The binder, a nanobody, covered an alanine-rich helix near the C terminus of its target, a DUF559 domain-containing protein from Microbacteriaceae, together with an adjoining loop, a strand and the edge of another helix. All structures and outcomes described here were computed, and no affinity was measured.

Target sequence: METRLRLHLRDARLPEPQVNAPIEDLYGEFVALGDLVYPEHRVVVEYDGGHHRTIEDQYNRDIDREYKIRSVGWELIRLNKSHLRNRAAVAKARVAAALDARACK

Starting binder: EVQLVESGGGLVQPGGSLRLSCTASGMISSVNVMGWYRQAPGNQRELAATITNGGRAYYADSVKGRFTISRDKNTVYLQMNSLKPEDTAVYYCHLDQRPPYYPFEQYWGQGTQVTVSS

The two are predicted to dock like this:
């Protein structure tokens, strides 16, 4: 439920992310599409709904995708439904901590 | 290995105040969240307050306006004012951190009892 997640981040007064936006390396080359993207901080937030028709396919894509994104200097914050409990307090805090750690100019 | 050391619990009358503290030691990642959860008898553990390494604080509705979380490096404080019997619980210090290239990892203190009773 990436729409619910985006609304929670707004409720936390965090910056508005770009939705379904490209993740680029330092040279501007396309790396991946991200669910909720903060280009200036190089943070991407993704919701993992959990269920997949083939566990092996999901596992392989998740490993390769996460490695690729992180290898080019981005932080990937992957969240699931448990992180949305309690008005998404865990989700809010994790994204805020990642943004705070990357708030240099 | 990270260790969390808590202090400051106790017995207090309604309307009173307590200040909890917790220090995290060990390898602490730059992306981290510290905070306090609480658990009353028969209930699930619930968030009271969190604060990021950058100083952004988040509160449960039940404590907003009465509790203030603050942080100095790896030490977190919870100032609890206007305490009510409903605040009676074991309060657990919590660290949620993101090491480079690893998933988030969580650490819990052993808990400190807060009792609000006349």
């Amino acid at each position: 439920m990436e729409t619910r997640l985006r609304l929670h981040l707004r409720d936390a007064r965090l910056p508005e992310p770009q939705v379904n936006a490209p993740i680029e390396d330092l040279y501007g080359e396309f790396v991946a599409l991200g669910d909720l993207v903060y280009p200036e901080h190089r943070v991407v937030v993704e919701y993992d709904g959990g269920h997949h028709r083939t566990i092996e396919d999901q596992y392989n894509r998740d490993i390769d995708r996460e490695y690729k994104i992180r290898s080019v200097g981005w932080e990937l914050i992957r969240l699931n439904k448990s992180h949305l409990r309690n008005r998404a307090a865990v989700a809010k805090a994790r994204v805020a901590a990642a943004l705070d750690a990357r708030a240099c100019k | 290995e990270v260790q969390l050391v808590e202090s400051g619990g106790g017995l207090v009358q309604p309307g009173g105040s307590l200040r909890l503290s917790c220090t995290a030691s060990g390898m602490i990642s730059s992306v981290n969240v510290m905070g306090w959860y609480r658990q009353a008898p028969g209930n699930q553990r619930e968030l009271a307050a969190t604060i990021t390494n950058g100083g952004r604080a988040y509160y449960a509705d039940s404590v907003k306006g009465r509790f203030t979380i603050s942080r100095d490096k790896n030490t977190v404080y919870l100032q609890m004012n206007s305490l009510k019997p409903e605040d009676t619980a074991v309060y657990y210090c919590h660290l949620d951190q993101r090491p480079p290239y690893y998933p988030f990892e969580q650490y819990w203190g052993q808990g400190t009892q807060v009792t609000v009773s006349s």

Residues were numbered sequentially along each chain, not by an antibody scheme. Every swap was made in the binder, on the best design so far, called the incumbent.

The first variant carried Tyr58Phe in CDR2, where the tyrosine lay against target Ala12, Lys92, Ala93 and Ala96. One would expect this variant to bind more tightly than the starting design, and it became the incumbent. Phenylalanine kept the same neighbours, suggesting that this largely nonpolar patch suited the ring better without its hydroxyl.

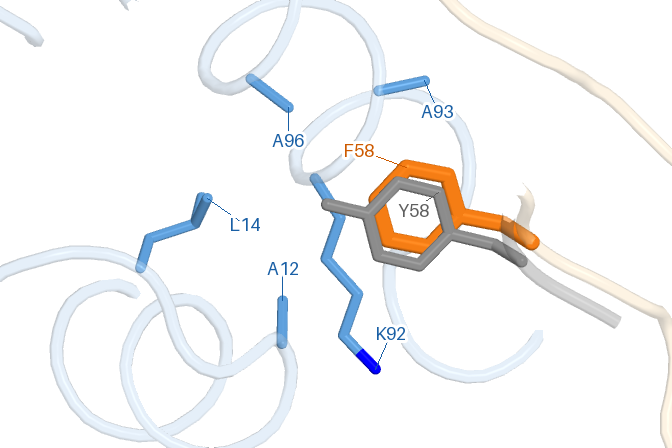
Tyr58Phe beside Ala12, Leu14, Lys92, Ala93 and Ala96, with the old side chain in gray, the new in orange and target residues in blue. Throughout, dashed lines are the polar contacts of just the one model drawn; some don't hold up in repeat predictions, and the text doesn't count them.

Tyr101Ile replaced a CDR3 ring that rested on target Arg70. The variant was predicted to bind much like the incumbent, which stayed. Isoleucine only grazed Arg70, so the ring's contact probably contributed little.

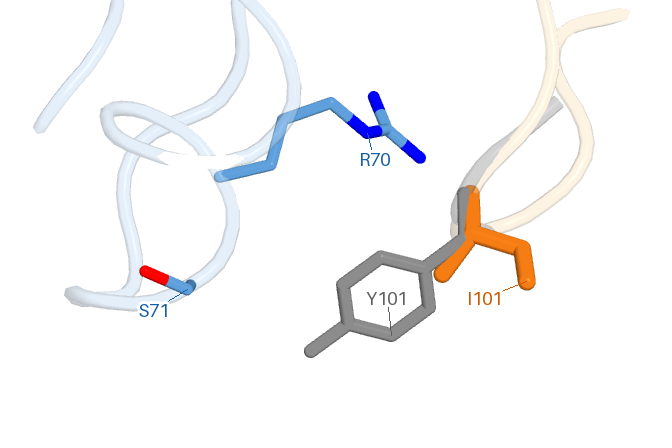
Tyr101Ile with target Arg70 and Ser71.

Pro103Asp changed a CDR3 residue that had no lasting contact with the target. Its computed effect was to strengthen binding, and it was carried forward. The aspartate sat near the like-charged target Glu66, which did not explain the gain, although nearby target arginines may have favoured an acid.

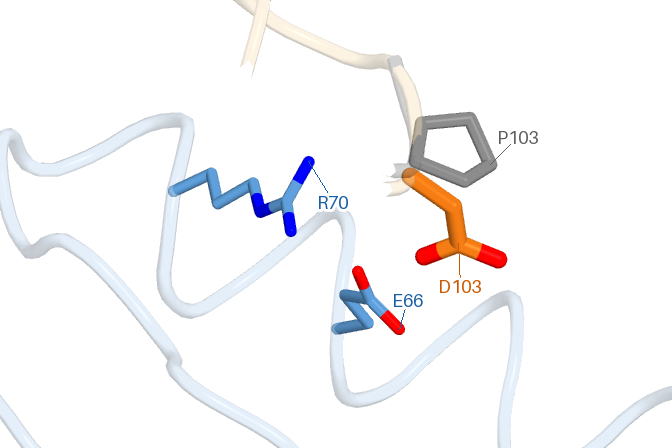
Pro103Asp with target Glu66 and Arg70.

Arg98Leu removed a CDR3 arginine that formed salt bridges with target Glu66 and Glu75 and a hydrogen bond to the Leu76 backbone, but also lay close to positive Arg70. Toward the target, this was the stronger predicted binder, and it became the incumbent. Leucine lay against Glu75, and binder Asp103 no longer approached Glu66. Relief of like-charge repulsion may have outweighed the lost polar bonds.

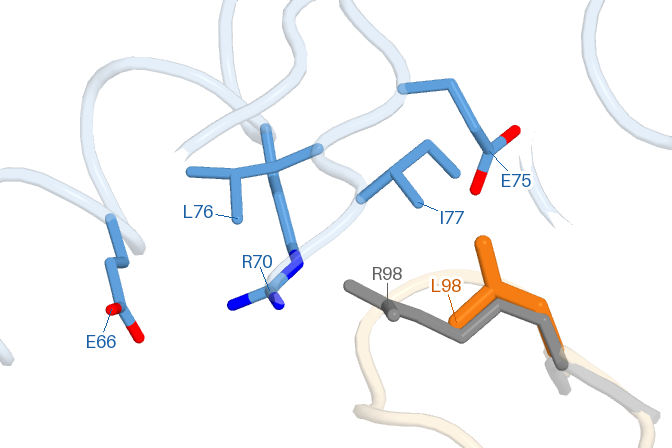
Arg98Leu with target Glu66, Arg70, Glu75, Leu76 and Ile77.

Phe104Leu altered the CDR3 ring that nestled against target Ile77 and Arg94. One would expect the variant to bind far more weakly than the incumbent, and it was dropped. Leucine held neither contact, and packing shifted at binder Val31, Phe58 and Asp61. The shorter side chain apparently could not reach a surface that helped seat the whole binder.

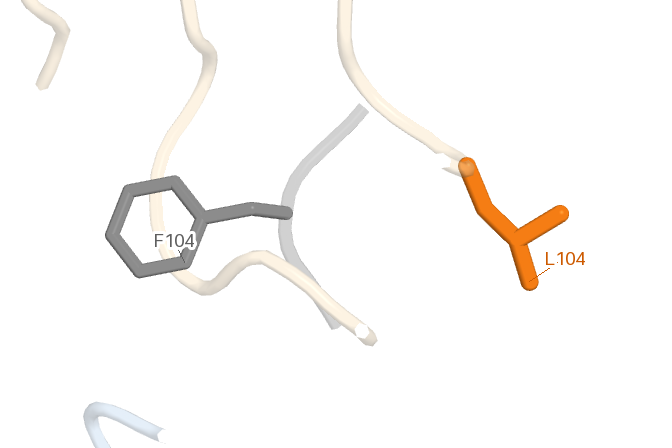
Phe104Leu, with the old binder laid onto the new pose.

Phe104Met put a flexible chain in place of the same ring. This variant bound more loosely in the model and was set aside. Methionine reached target Arg94 but not Ile77, suggesting that the ring's breadth was needed to cover both.

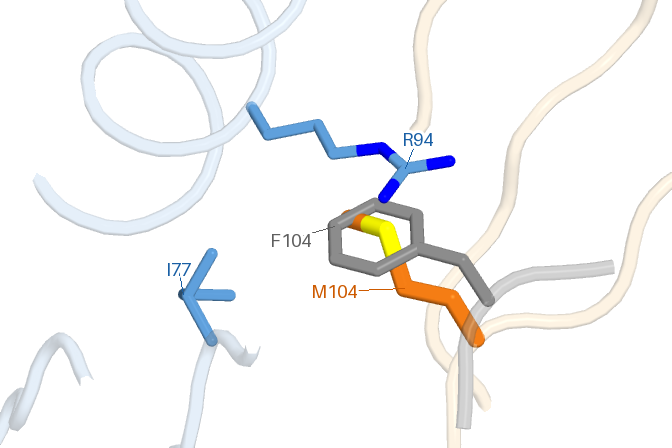
Phe104Met with target Ile77 and Arg94.

Asp103Tyr removed an aspartate that, in this incumbent, formed a salt bridge with target Arg78. The predicted effect was to weaken binding, so aspartate stayed. Tyrosine leaned on target Arg70 instead, which seemingly did not repay the lost charge pairing.

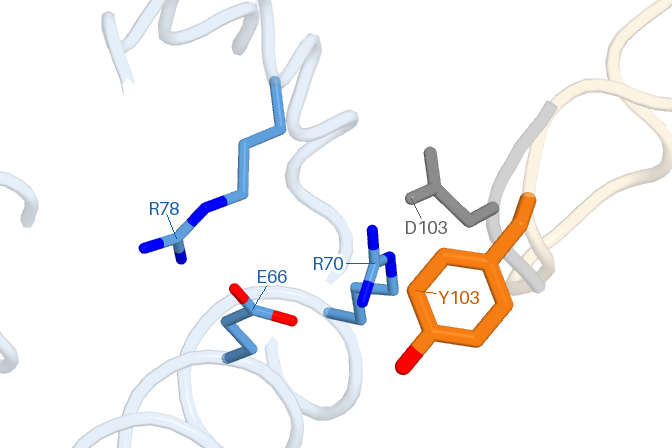
Asp103Tyr with target Glu66, Arg70 and Arg78.

Ser30Asn + Asp96Gly + Tyr101Ser changed a CDR1 serine that brushed target Ala101, a CDR3 aspartate paired with target Arg94, and the tyrosine now only skimming Arg70. The variant was much the weaker predicted binder and was discarded. Asn30 and Ser101 remained marginal, Gly96 made no contact, and binder Phe104 lost target Ile77. The missing salt bridge was a plausible cause, but the combined swaps could not establish that.

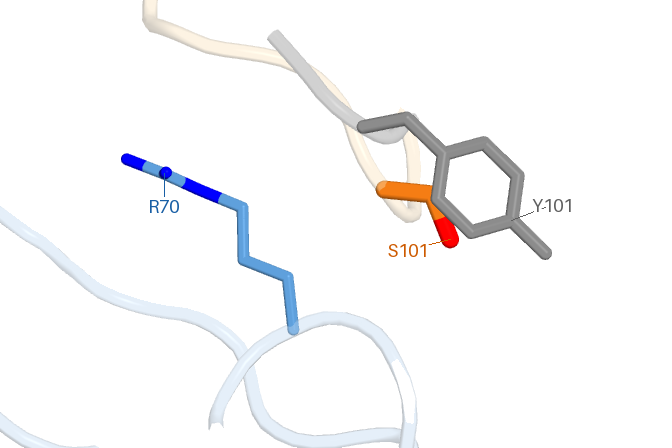
Tyr101Ser, one of the combined swaps, with target Arg70.

Ser30Ala changed only the serine at the fringe of target Ala101. One would expect it to bind about as tightly as the incumbent, which was retained. Alanine was equally peripheral, so the hydroxyl appeared dispensable.

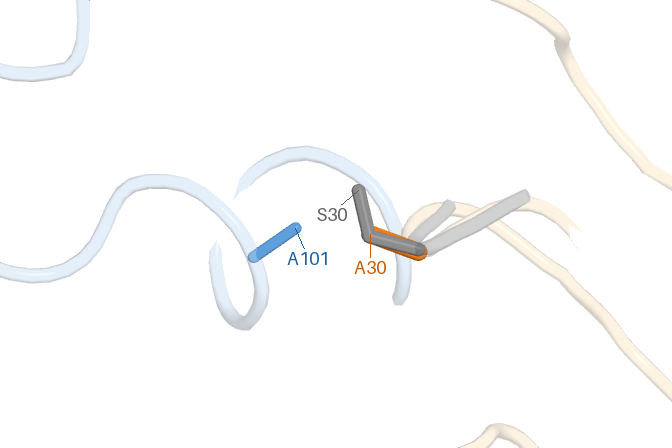
Ser30Ala with target Ala101.

Val31Ile + Val33Ile + Gly54Arg enlarged the CDR1 valine lying on target Ala97 and Ala98, the one lying on Ala93, and a CDR2 glycine just within reach of Asp100. This combination bound more tightly in the prediction and became the incumbent. Ile31 extended its contacts to target Glu75 and Ala101, Ile33 kept Ala93, and Arg54 lay against Asp100. The backbone of binder Tyr102 also gained a hydrogen bond to target Arg70, while Leu98 eased away from Glu75. Fuller coverage of the helix was a likely reason, though no single swap could be credited.

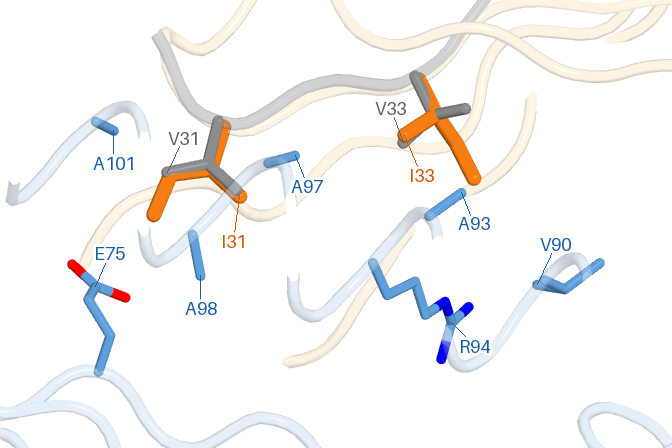
Val31Ile and Val33Ile with target Glu75, Val90, Ala93, Arg94, Ala97, Ala98 and Ala101.

Leu98Tyr replaced a leucine that by then only brushed target Glu75, Leu76 and Ile77. Its computed effect was to weaken binding, and leucine was kept. Tyrosine did settle against Ile77, so the contacts offered no clear explanation; a rigid ring may have fitted poorly beside the strand.

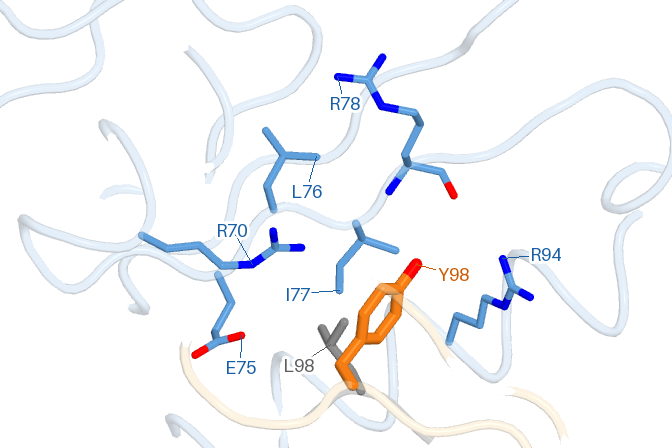
Leu98Tyr with target Arg70, Glu75, Leu76, Ile77, Arg78 and Arg94.

Asp96Asn neutralised the partner of target Arg94 while preserving its shape. The variant was by far the weaker predicted binder and was rejected. Asparagine still formed a hydrogen bond to Arg94, but the salt bridge was gone, as was the bond from binder Tyr102 to target Arg70. So conservative a swap pointed to the charge itself as important.

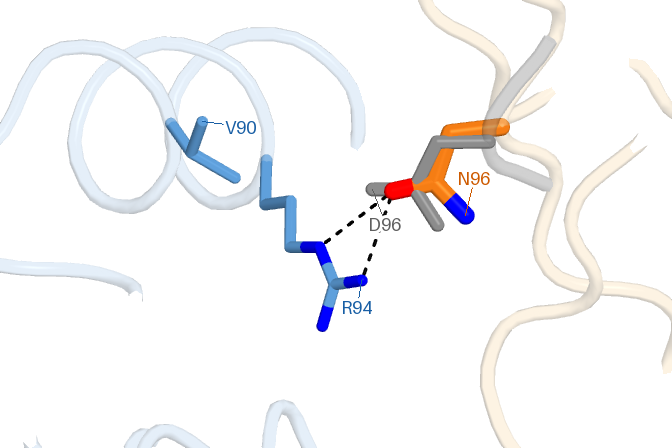
Asp96Asn with target Val90 and Arg94.

Asp96Tyr exchanged the same salt-bridging acid for a ring. One would expect weaker binding than the incumbent's, and the swap was not kept. Tyrosine lay against Arg94 and the interface rearranged, with binder Leu47 reaching target Val90 and Phe104 leaving Ile77. New packing may have softened the loss relative to asparagine without replacing the charge.

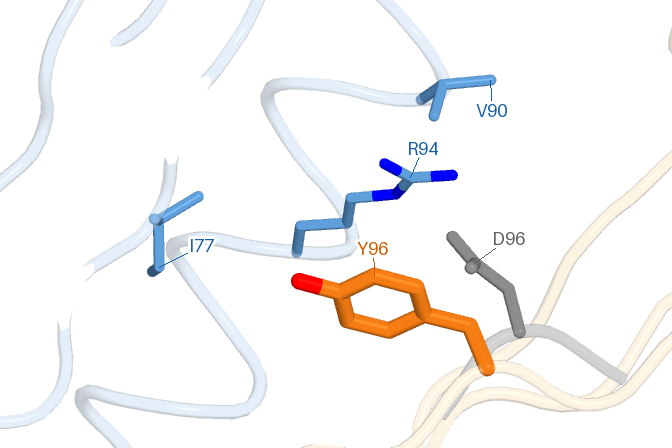
Asp96Tyr with target Ile77, Val90 and Arg94.

Pro100Ser altered a CDR3 proline that stood clear of the target. In the model the variant bound much like the incumbent, which remained. Serine also made no contact, and the loop seemed not to depend on this proline's rigidity.

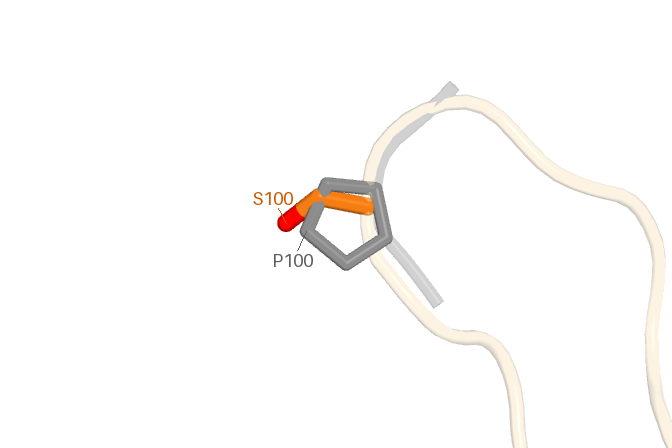
Pro100Ser, with no target residue close enough to be drawn.

Tyr102Leu changed the CDR3 residue whose backbone bonded to target Arg70. The predicted effect was to leave binding about as it was, and tyrosine stayed. Leucine made only glancing contact with Arg70, suggesting that neither the ring nor that bond was essential.

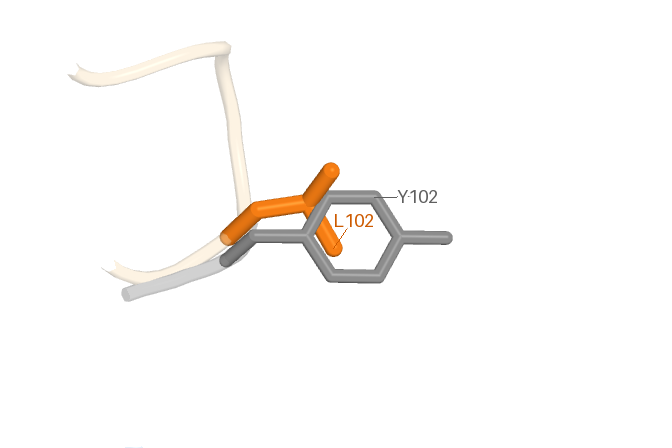
Tyr102Leu, with no target residue close enough to be drawn.

Asn32Ile replaced a CDR1 residue at the margin of target Ala97. This was the weaker predicted binder and was dropped. Isoleucine was just as marginal, and binder Ile33 even gained contact with Ala97, so the contacts did not account for the loss. Asparagine may have supported the loop's shape.

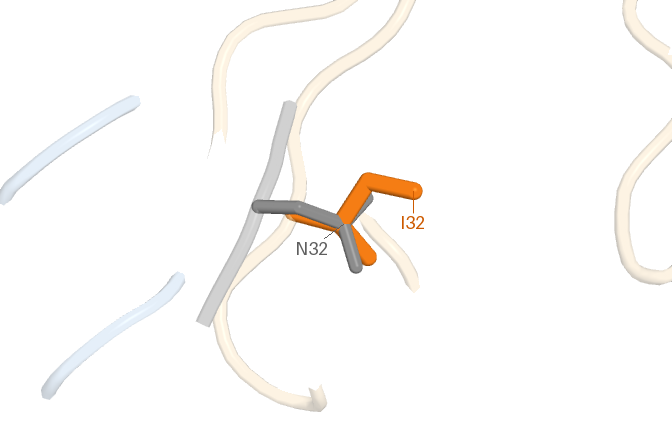
Asn32Ile, with no target residue close enough to be drawn.

Phe104Glu put an acid in place of the ring spanning target Ile77 and Arg94. One would expect this variant to bind more weakly, and phenylalanine was retained. Glutamate engaged neither residue, despite the arginine's opposite charge. As with leucine and methionine, the broad nonpolar face was probably what was missed.

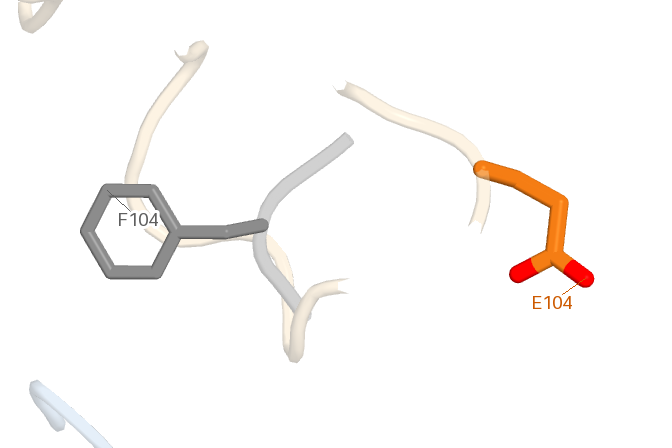
Phe104Glu, with the old binder laid onto the new pose.

Ile31Tyr enlarged the residue fitted against target Glu75, Ala97, Ala98 and Ala101. The variant bound far more loosely in the prediction and was discarded. Tyrosine kept only Ala101, and binder Thr52 lost target Ala97. The ring was probably too bulky for a site that accommodated valine or isoleucine.

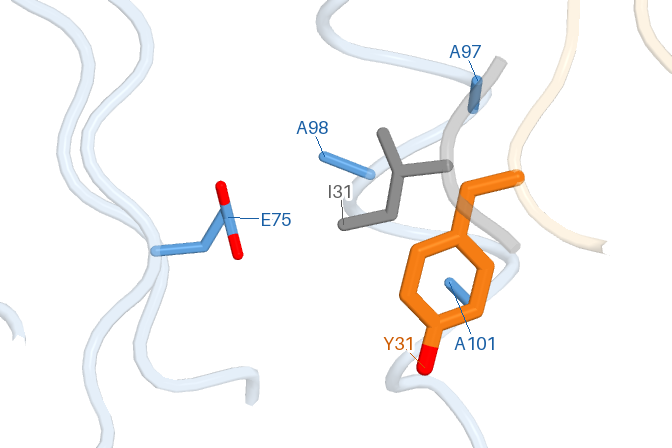
Ile31Tyr with target Glu75, Ala97, Ala98 and Ala101.

The best design overall carried Val31Ile + Val33Ile + Gly54Arg + Tyr58Phe + Arg98Leu + Pro103Asp. It was predicted to bind far more strongly than the start, with a confidently modelled interface.

Final binder: EVQLVESGGGLVQPGGSLRLSCTASGMISSINIMGWYRQAPGNQRELAATITNRGRAFYADSVKGRFTISRDKNTVYLQMNSLKPEDTAVYYCHLDQLPPYYDFEQYWGQGTQVTVSS

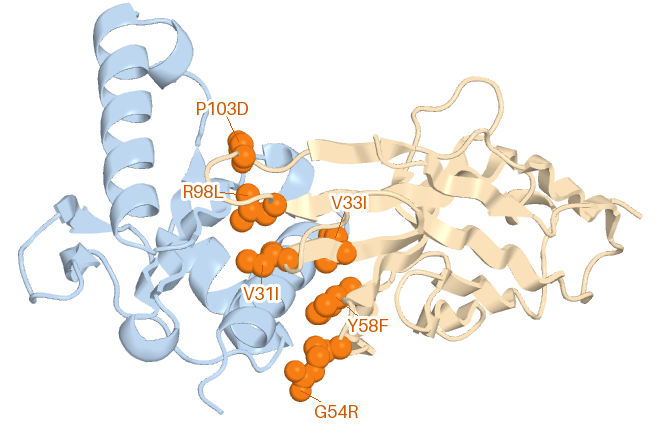
The final complex, with the target in pale blue, the binder in pale orange and side chains that differ from the start as orange spheres.

Overall, the predictions favoured close nonpolar coverage of the target's alanine-rich helix, with compact branched side chains at binder positions 31 and 33 and phenylalanine at 58. They particularly favoured binder Asp96 paired with target Arg94, and binder Phe104 spanning that arginine and Ile77. Leucine was preferred to arginine or tyrosine at binder position 98, and aspartate to proline or tyrosine at 103. Binder Arg54 and Arg56 met target Asp100, and binder Asp61 paired with target Arg87, although none was tested alone. Binder positions 30, 100, 101 and 102 tolerated the single swaps tried. The changes to avoid, by these predictions, were removing the charge at 96, giving up the ring at 104, placing a bulky ring at 31 and replacing Asn32 with isoleucine.